# Mutating a minibinder against a DUF3303 protein

The target was a DUF3303 domain-containing protein from the Terrabacteria group, possibly one domain of it: MLFHITHRHDESTCPLHDEELGNATFGTVLATLEANVDNVIGAWTDPAGHRVFFVVEASDATQILMGLWPIIPAGTADIVPVLDTAKMLAAREEKLKS

The starting binder had 86 residues: SIEELKKLLKKYKIKEASIYPEYDEDGEDVYFYIEIYNEKGEQIFEIKIRPPVESASKLLDLLEKYSSNLTAEEFLEFMEKLEEER

Co-folded model of the target and the binder:
């Protein structure tokens, strides 16, 4: 199952202001996420917006909770189940043909 | 791992966590807030999860064993039990 994850923080909580904190959080989170979820489809950073985005495959949200804990002190995380748009549209198209 | 989580909770002086469900306006979908607090009582992290129905049921069952406010030790125990059920 696919999940979209948005991590947000602000300038006051940005771990990139501290090299050690940045290494312990963002330098570690991708590896921790890969160890706990079934697959990491992608990871992207918006440094100016203080956001990081992930798309992962997981059996349930608990795997993602275990994967994201290195960034616990850095802000918020919004975890939402999502569908592959192309697959969803293809399935809808097949249904409409019947 | 749980051992890495223990180290992070100590490093950032995490005192407690709050875990609670919220339902959407129609009452059909549930999502969970996990709010992490430091020793000063400040919320330093928030996780919002919209799990699939099956995962939501497992989380609700597990939360029945704990209050909505967990000490750092109880939060570690909660996460440990989630890992075991995986």
């Amino acid at each position: 199952m696919l999940f979209h994850i948005t991590h947000r923080h602000d300038e006051s909580t940005c771990p990139l202001h501290d090299e050690e904190l940045g290494n312990a959080t963002f330098g570690t989170v991708l590896a921790t996420l890969e160890a706990n979820v079934d697959n990491v489809i992608g990871a992207w950073t918006d440094p100016a917006g203080h956001r990081v985005f992930f798309v992962v495959e997981a059996s349930d949200a608990t795997q993602i909770l275990m994967g994201l804990w290195p960034i616990i002190p850095a802000g918020t995380a919004d975890i939402v189940p999502v569908l592959d748009t192309a697959k969803m549209l293809a399935a809808r198209e097949e249904k409409l043909k019947s | 791992s749980i051992e890495e989580l223990k180290k992070l909770l100590k490093k950032y002086k995490i005192k407690e966590a709050s875990i609670y469900p919220e339902y959407d306006e129609d009452g059909e979908d549930v999502y969970f807030y996990i709010e992490i607090y430091n020793e000063k009582g400040e919320q330093i992290f928030e996780i919002k999860i919209r799990p699939p129905v099956e995962s939501a049921s497992k989380l609700l069952d597990l939360l029945e064993k704990y209050s909505s406010n967990l000490t750092a030790e109880e939060f570690l125990e909660f996460m440990e039990k989630l890992e075991e059920e995986r």

At the starting site, the binder's strand 3 paired with the target strand carrying A77 and I79. Binder helix 1 lay against target L21, W69 and P73, and helix 3 against target T62, L65 and M66. All structures and binding outcomes here were computed by a structure prediction model, and none was measured.

Each step mutated the parent, meaning the best design so far. Residues below are the binder's unless marked as the target's.

## Step 1: I36M+R50N+R86V

I36, in strand 2, grazed target I72. Loop residue R50 made a backbone hydrogen bond with target I79, and terminal R86 rested on target D60 and Q63.

The variant was predicted to bind the target worse than the parent. It had no reliable pose, so the cause remained unclear.

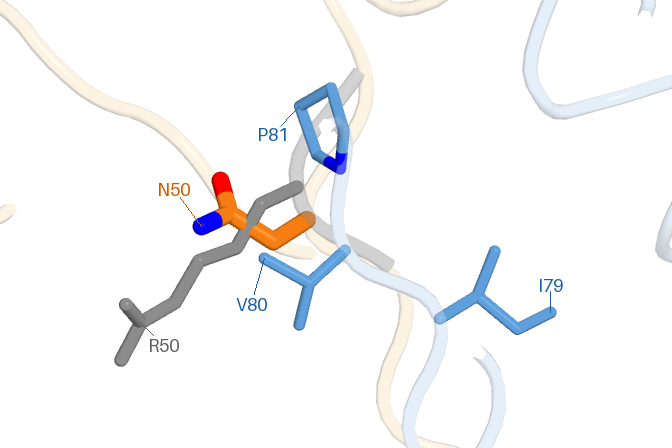
R50N near target I79, V80 and P81, with the old side chain gray, the new one orange and target residues blue. Dashes in these pictures mark polar contacts in a single prediction; the text goes by what most predictions agree on, which may be fewer bonds.

## Step 2: L5F+K48P+R86M

L5, in helix 1, touched target W69. K48, in strand 3, paired with the backbone of target A77 and I79 and lay against D78. R86 met target D60 and Q63.

Predicted binding went down, and the model could not place the binder confidently. Proline lacks an amide hydrogen, so K48P may have broken the strand pairing.

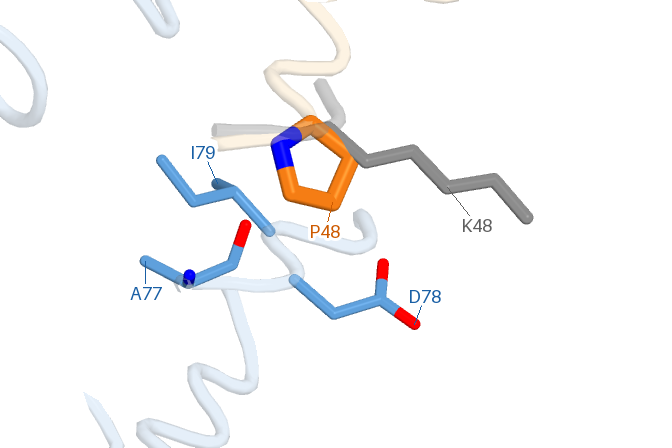
K48P, overlaid on the parent's pose, with target A77, D78 and I79.

## Step 3: E4A+Y12H+K48A

In helix 1, E4 touched target W69, and Y12 touched target L21 and P73. K48 lay beside target D78.

Together, the mutations produced a predicted loss in binding, with no dependable pose. Alanine can still pair strands, so lost side-chain packing was a plausible cause.

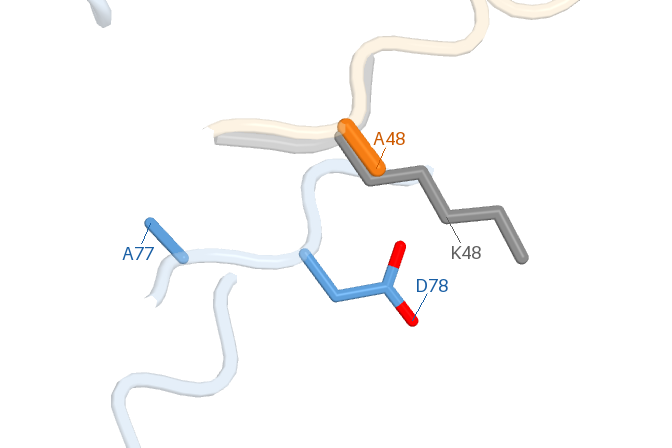
K48A beside target A77 and D78.

## Step 4: I47T+S55L

I47, in strand 3, packed against target L65, while loop residue S55 brushed target D60.

This variant was modelled as a poorer binder than the parent. Its placement was uncertain, leaving no contacts to explain why.

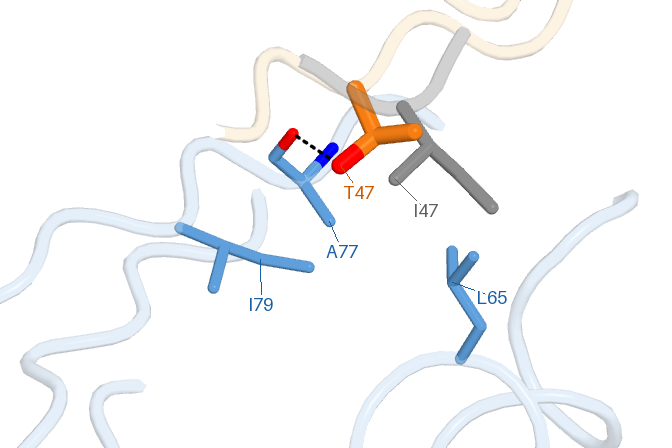
I47T with target L65, A77 and I79.

## Step 5: L5I+F45Y+I47P

L5 touched target W69. In strand 3, F45 nestled among target I71, I72, G75 and T76, and I47 met target L65.

Predicted binding fell sharply, and no convincing pose emerged. A proline inside the pairing strand was again a likely contributor.

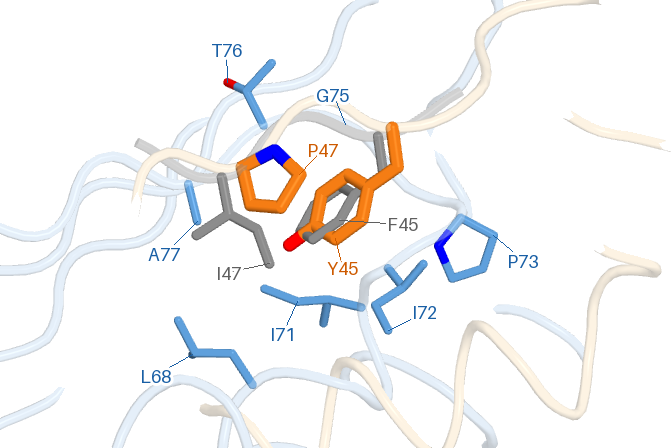
F45Y+I47P, overlaid on the parent's pose, near target I71, I72, G75 and A77.

## Step 6: K11R+F45R+L82V

K11, in helix 1, barely reached target A24. F45 sat against target I71, I72, G75 and T76, and L82, in helix 3, against target T62.

The mutations produced a large predicted gain in binding, and the variant became the parent.

R11 formed a salt bridge with target D18 and leaned on L21. R45 hydrogen-bonded to the backbone of target P73 and lay along P73, A74 and G75. V82 touched target T62, L65 and M66. The pose shifted: L5 and L8 reached target P73, while E46 lost target G75 and T76, and I47 lost target L65. Arginine's long hydrogen-bond donor plausibly suited the carboxylate and the backbone carbonyl, but no mutation was tested alone.

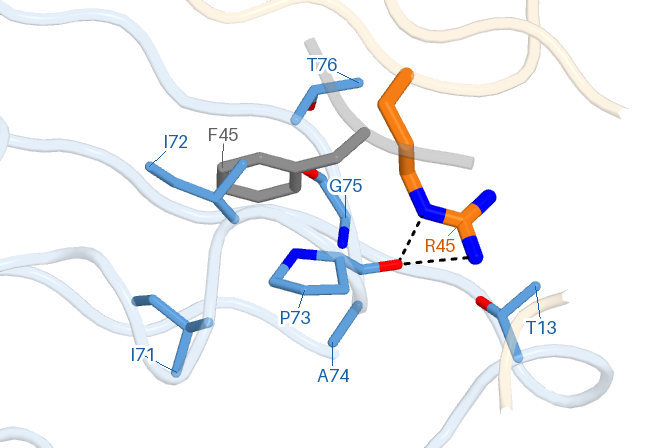
F45R among target I72, P73, A74 and G75.

## Step 7: S1M+V82F+E85Q

N-terminal S1 grazed target W69. In helix 3, V82 touched target T62, L65 and M66, and E85 skimmed target T62.

The variant was predicted to bind far worse than the parent. M1 reached target M66 and W69, F82 kept valine's partners, and Q85 made no stable contact. L59 and R86 lost target T62, and P52 lost target P81, perhaps because the bulky ring displaced helix 3.

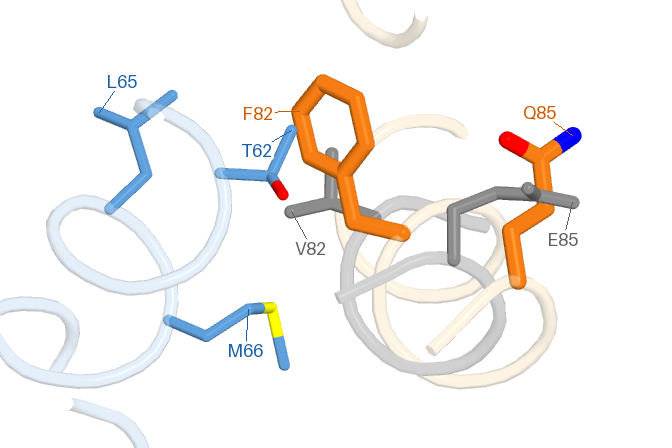
V82F+E85Q facing target T62, L65 and M66.

## Step 8: K48H+K58Q+V82M

K48 paired with target A77 and I79, K58 in helix 2 lay against target D60, and V82 touched target T62, L65 and M66.

Predicted binding dropped steeply, with no trustworthy pose. Removing two lysines near target aspartates may have mattered, as may the larger residue at 82.

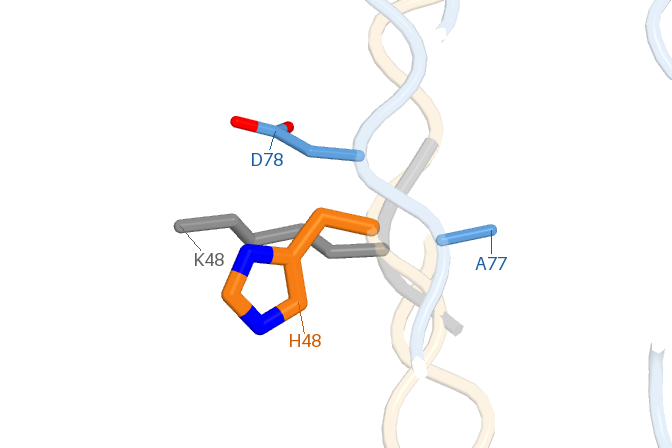
K48H beside target A77 and D78.

## Step 9: L8K+E83R

L8, in helix 1, packed against target T25, P70 and P73. E83, in helix 3, touched target M66.

The pair caused a large predicted loss in binding and left the pose unresolved. Lysine's charge probably suited the largely nonpolar proline patch poorly, although E83R could also have contributed.

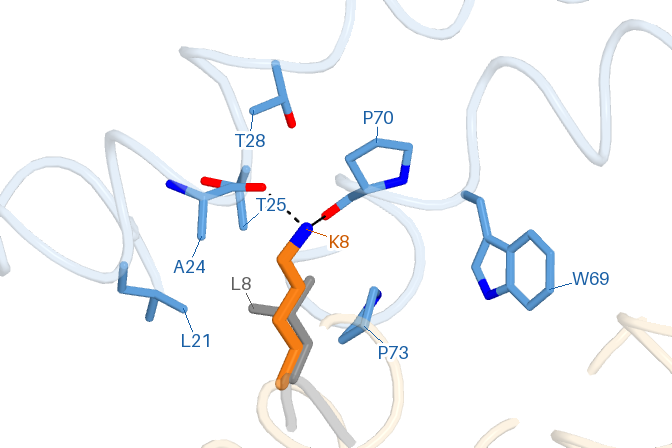
L8K near target T25, W69, P70 and P73.

## Step 10: Y12F+I36L

Y12 hydrogen-bonded to the backbone of target T13 and covered L21, P73 and A74. I36 had no persistent target contact.

The variant was predicted to bind better than the parent and replaced it. F12 kept the ring's packing without the hydrogen bond, and L36 reached target I72, although P52 lost target P81. Nonpolar packing apparently mattered more here than the hydroxyl.

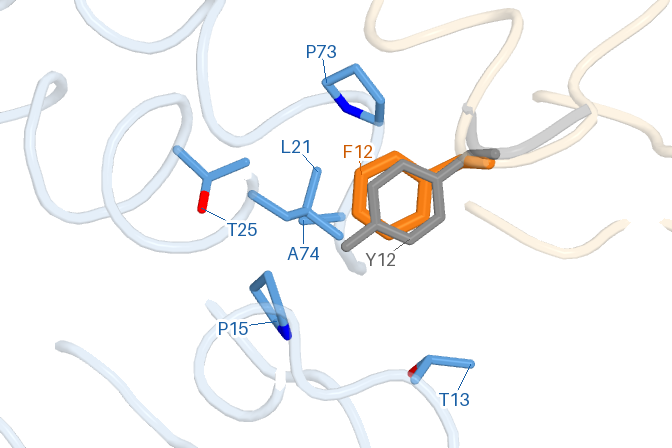
Y12F near target T13, L21, P73 and A74.

## Step 11: L5I+R50A+P52V

L5 touched target W69 and P73. R50 paired with target I79 and lay against P81, and loop residue P52 covered target M1 and F3.

Predicted binding declined. I5 kept only target W69, A50 only its backbone bond, and V52 only target M1. L36, P51 and S55 also lost contacts, so thinner packing across the interface was the likely cause.

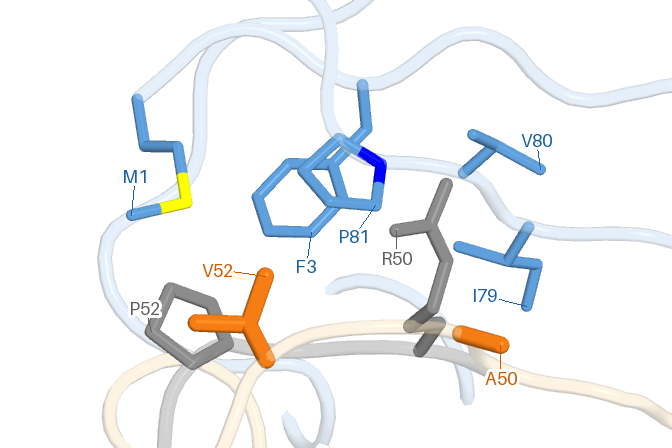
R50A+P52V near target M1, F3, I79 and P81.

## Step 12: L5F+L36Y+E83D

L5 lay against target W69 and P73, L36 against target I72, and E83 against target M66.

These mutations brought a large predicted loss in binding, although each new residue kept its predecessor's partners. L8 lost target T25 and R45 lost its packing against target P73, while P52 gained target P81 and R86 packed against target N36. The larger rings may have crowded their neighbors, but the contacts explained little.

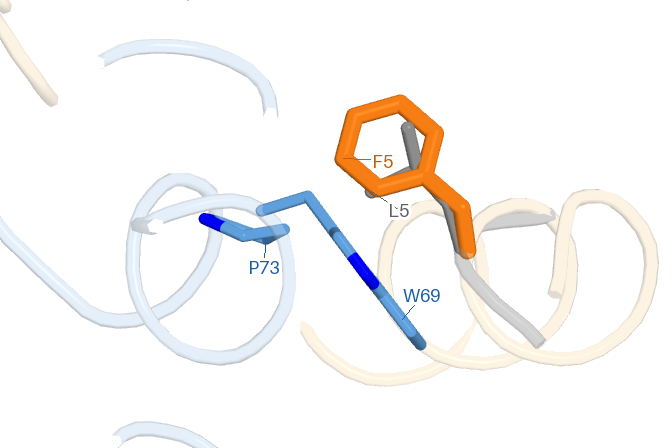
L5F against target W69 and P73.

## Step 13: R45M+S55T+R86L

R45 hydrogen-bonded to the backbone of target P73, and S55 to that of target S59 and A61. R86 hydrogen-bonded to target N36 and touched T62, Q63 and M66.

The variant was modelled as a much poorer binder than the parent, without a credible pose. Neither methionine nor leucine could supply arginine's side-chain hydrogen bonds, which may explain the loss.

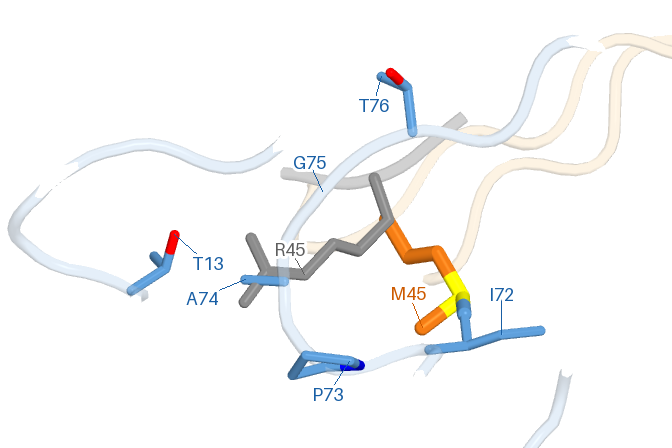
R45M near target P73, A74 and G75.

## Step 14: E4Q+E83V+E85A

E4 touched target W69, E83 touched target M66, and E85 brushed target T62.

Predicted binding moved downward. Q4 and V83 kept their partners and A85 had no stable contact, while L8 lost target W69 and R86 lost target T62. Removing three negative charges may have altered the helices, but the cause was uncertain.

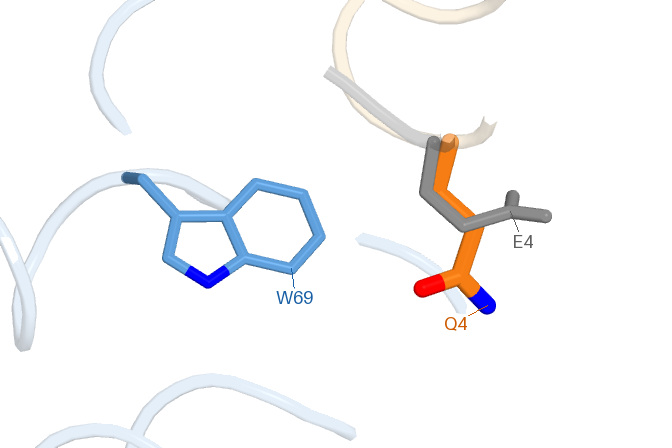
E4Q beside target W69.

## Step 15: I2M+I47T+S55L

I2, in helix 1, grazed target M66. I47 touched target I72 and A77, and S55 hydrogen-bonded to the backbone of target S59 and A61.

The mutations yielded a predicted gain in binding, and the variant became the parent. M2 reached target W69, and T47 retained only target A77. L55 kept the backbone bond to target A61 and packed against M1, F3 and S59, plausibly filling a nonpolar corner.

I47T+S55L had lowered predicted binding in step 4. The difference could lie in I2M or in the intervening mutations and shifted pose.

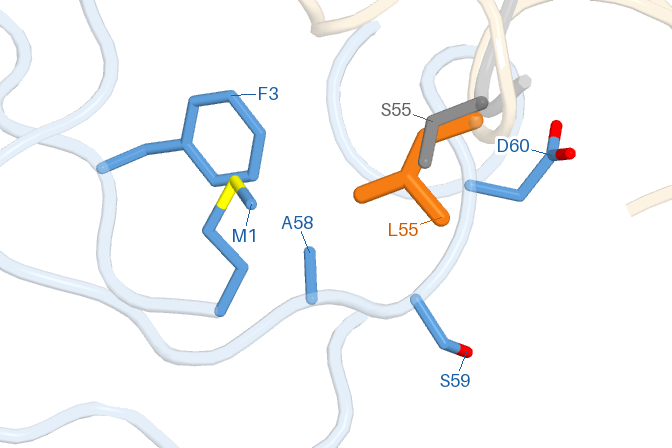
S55L near target M1, F3 and S59.

## Step 16: Q43L+R50Y

Loop residue Q43 had no lasting target contact. R50 paired with target I79 and stretched along V80 and P81.

The variant was expected to bind far worse than the parent, and its pose was unreliable. Like asparagine and alanine before it, tyrosine may have lacked arginine's flexible reach or charge, though none was tested alone.

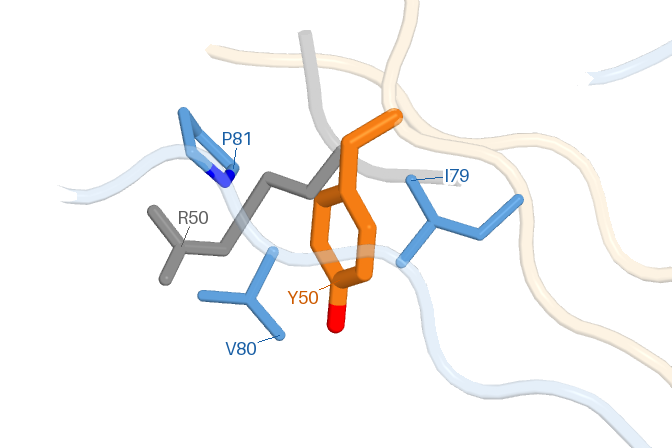
R50Y along target I79, V80 and P81.

## Step 17: T47L+L59V

T47 touched target A77, and L59, in helix 2, touched target T62.

Predicted binding fell steeply, with no settled pose. Leucine lacks the strand-favoring beta branch of threonine and isoleucine, and valine is less suited to a helix, so either could have been responsible.

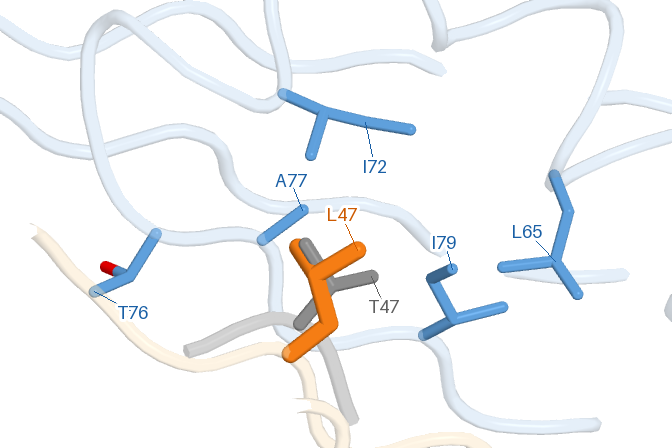
T47L near target L65, I72 and A77.

## The final design and the target's preferences

The best design came from step 15 and carried I2M+K11R+Y12F+I36L+F45R+I47T+S55L+L82V. Its interface was modelled confidently, and it was predicted to bind far better than the start.

Final sequence: SMEELKKLLKRFKIKEASIYPEYDEDGEDVYFYIELYNEKGEQIRETKIRPPVELASKLLDLLEKYSSNLTAEEFLEFMEKVEEER

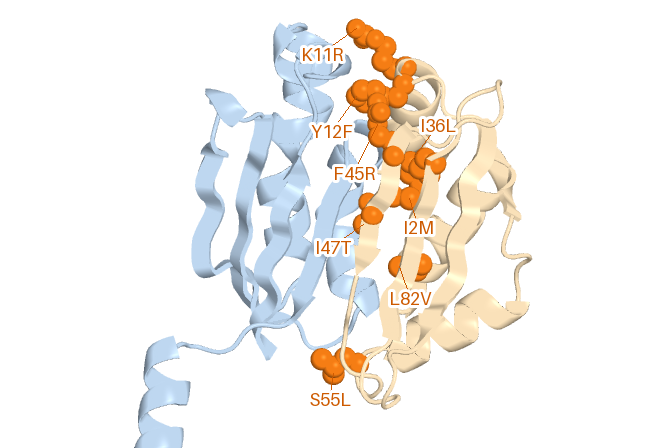
The final complex, with the target pale blue, the binder pale orange and side chains that differ from the start as orange spheres.

Because mutations came in groups, preferences at single positions remained inferences. The predictions favored an intact backbone from binder positions 46 to 50, paired with target A77 and I79, with a beta-branched residue at 47, lysine at 48 and arginine at 50.

Around that strand, they favored nonpolar packing: M2, L5, L8 and F12 over target L21, W69 and P73, L36 against target I72, P52 and L55 against target M1 and F3, and compact V82 against target T62, L65 and M66. Arginines at 11, 45 and 86 supplied polar links to target D18, the P73 backbone and N36, respectively.

The predictions disfavored variants with proline in the pairing strand, a charge at 8, aromatic rings at 5, 36 or 82, or replacements for those arginines at 45 and 86.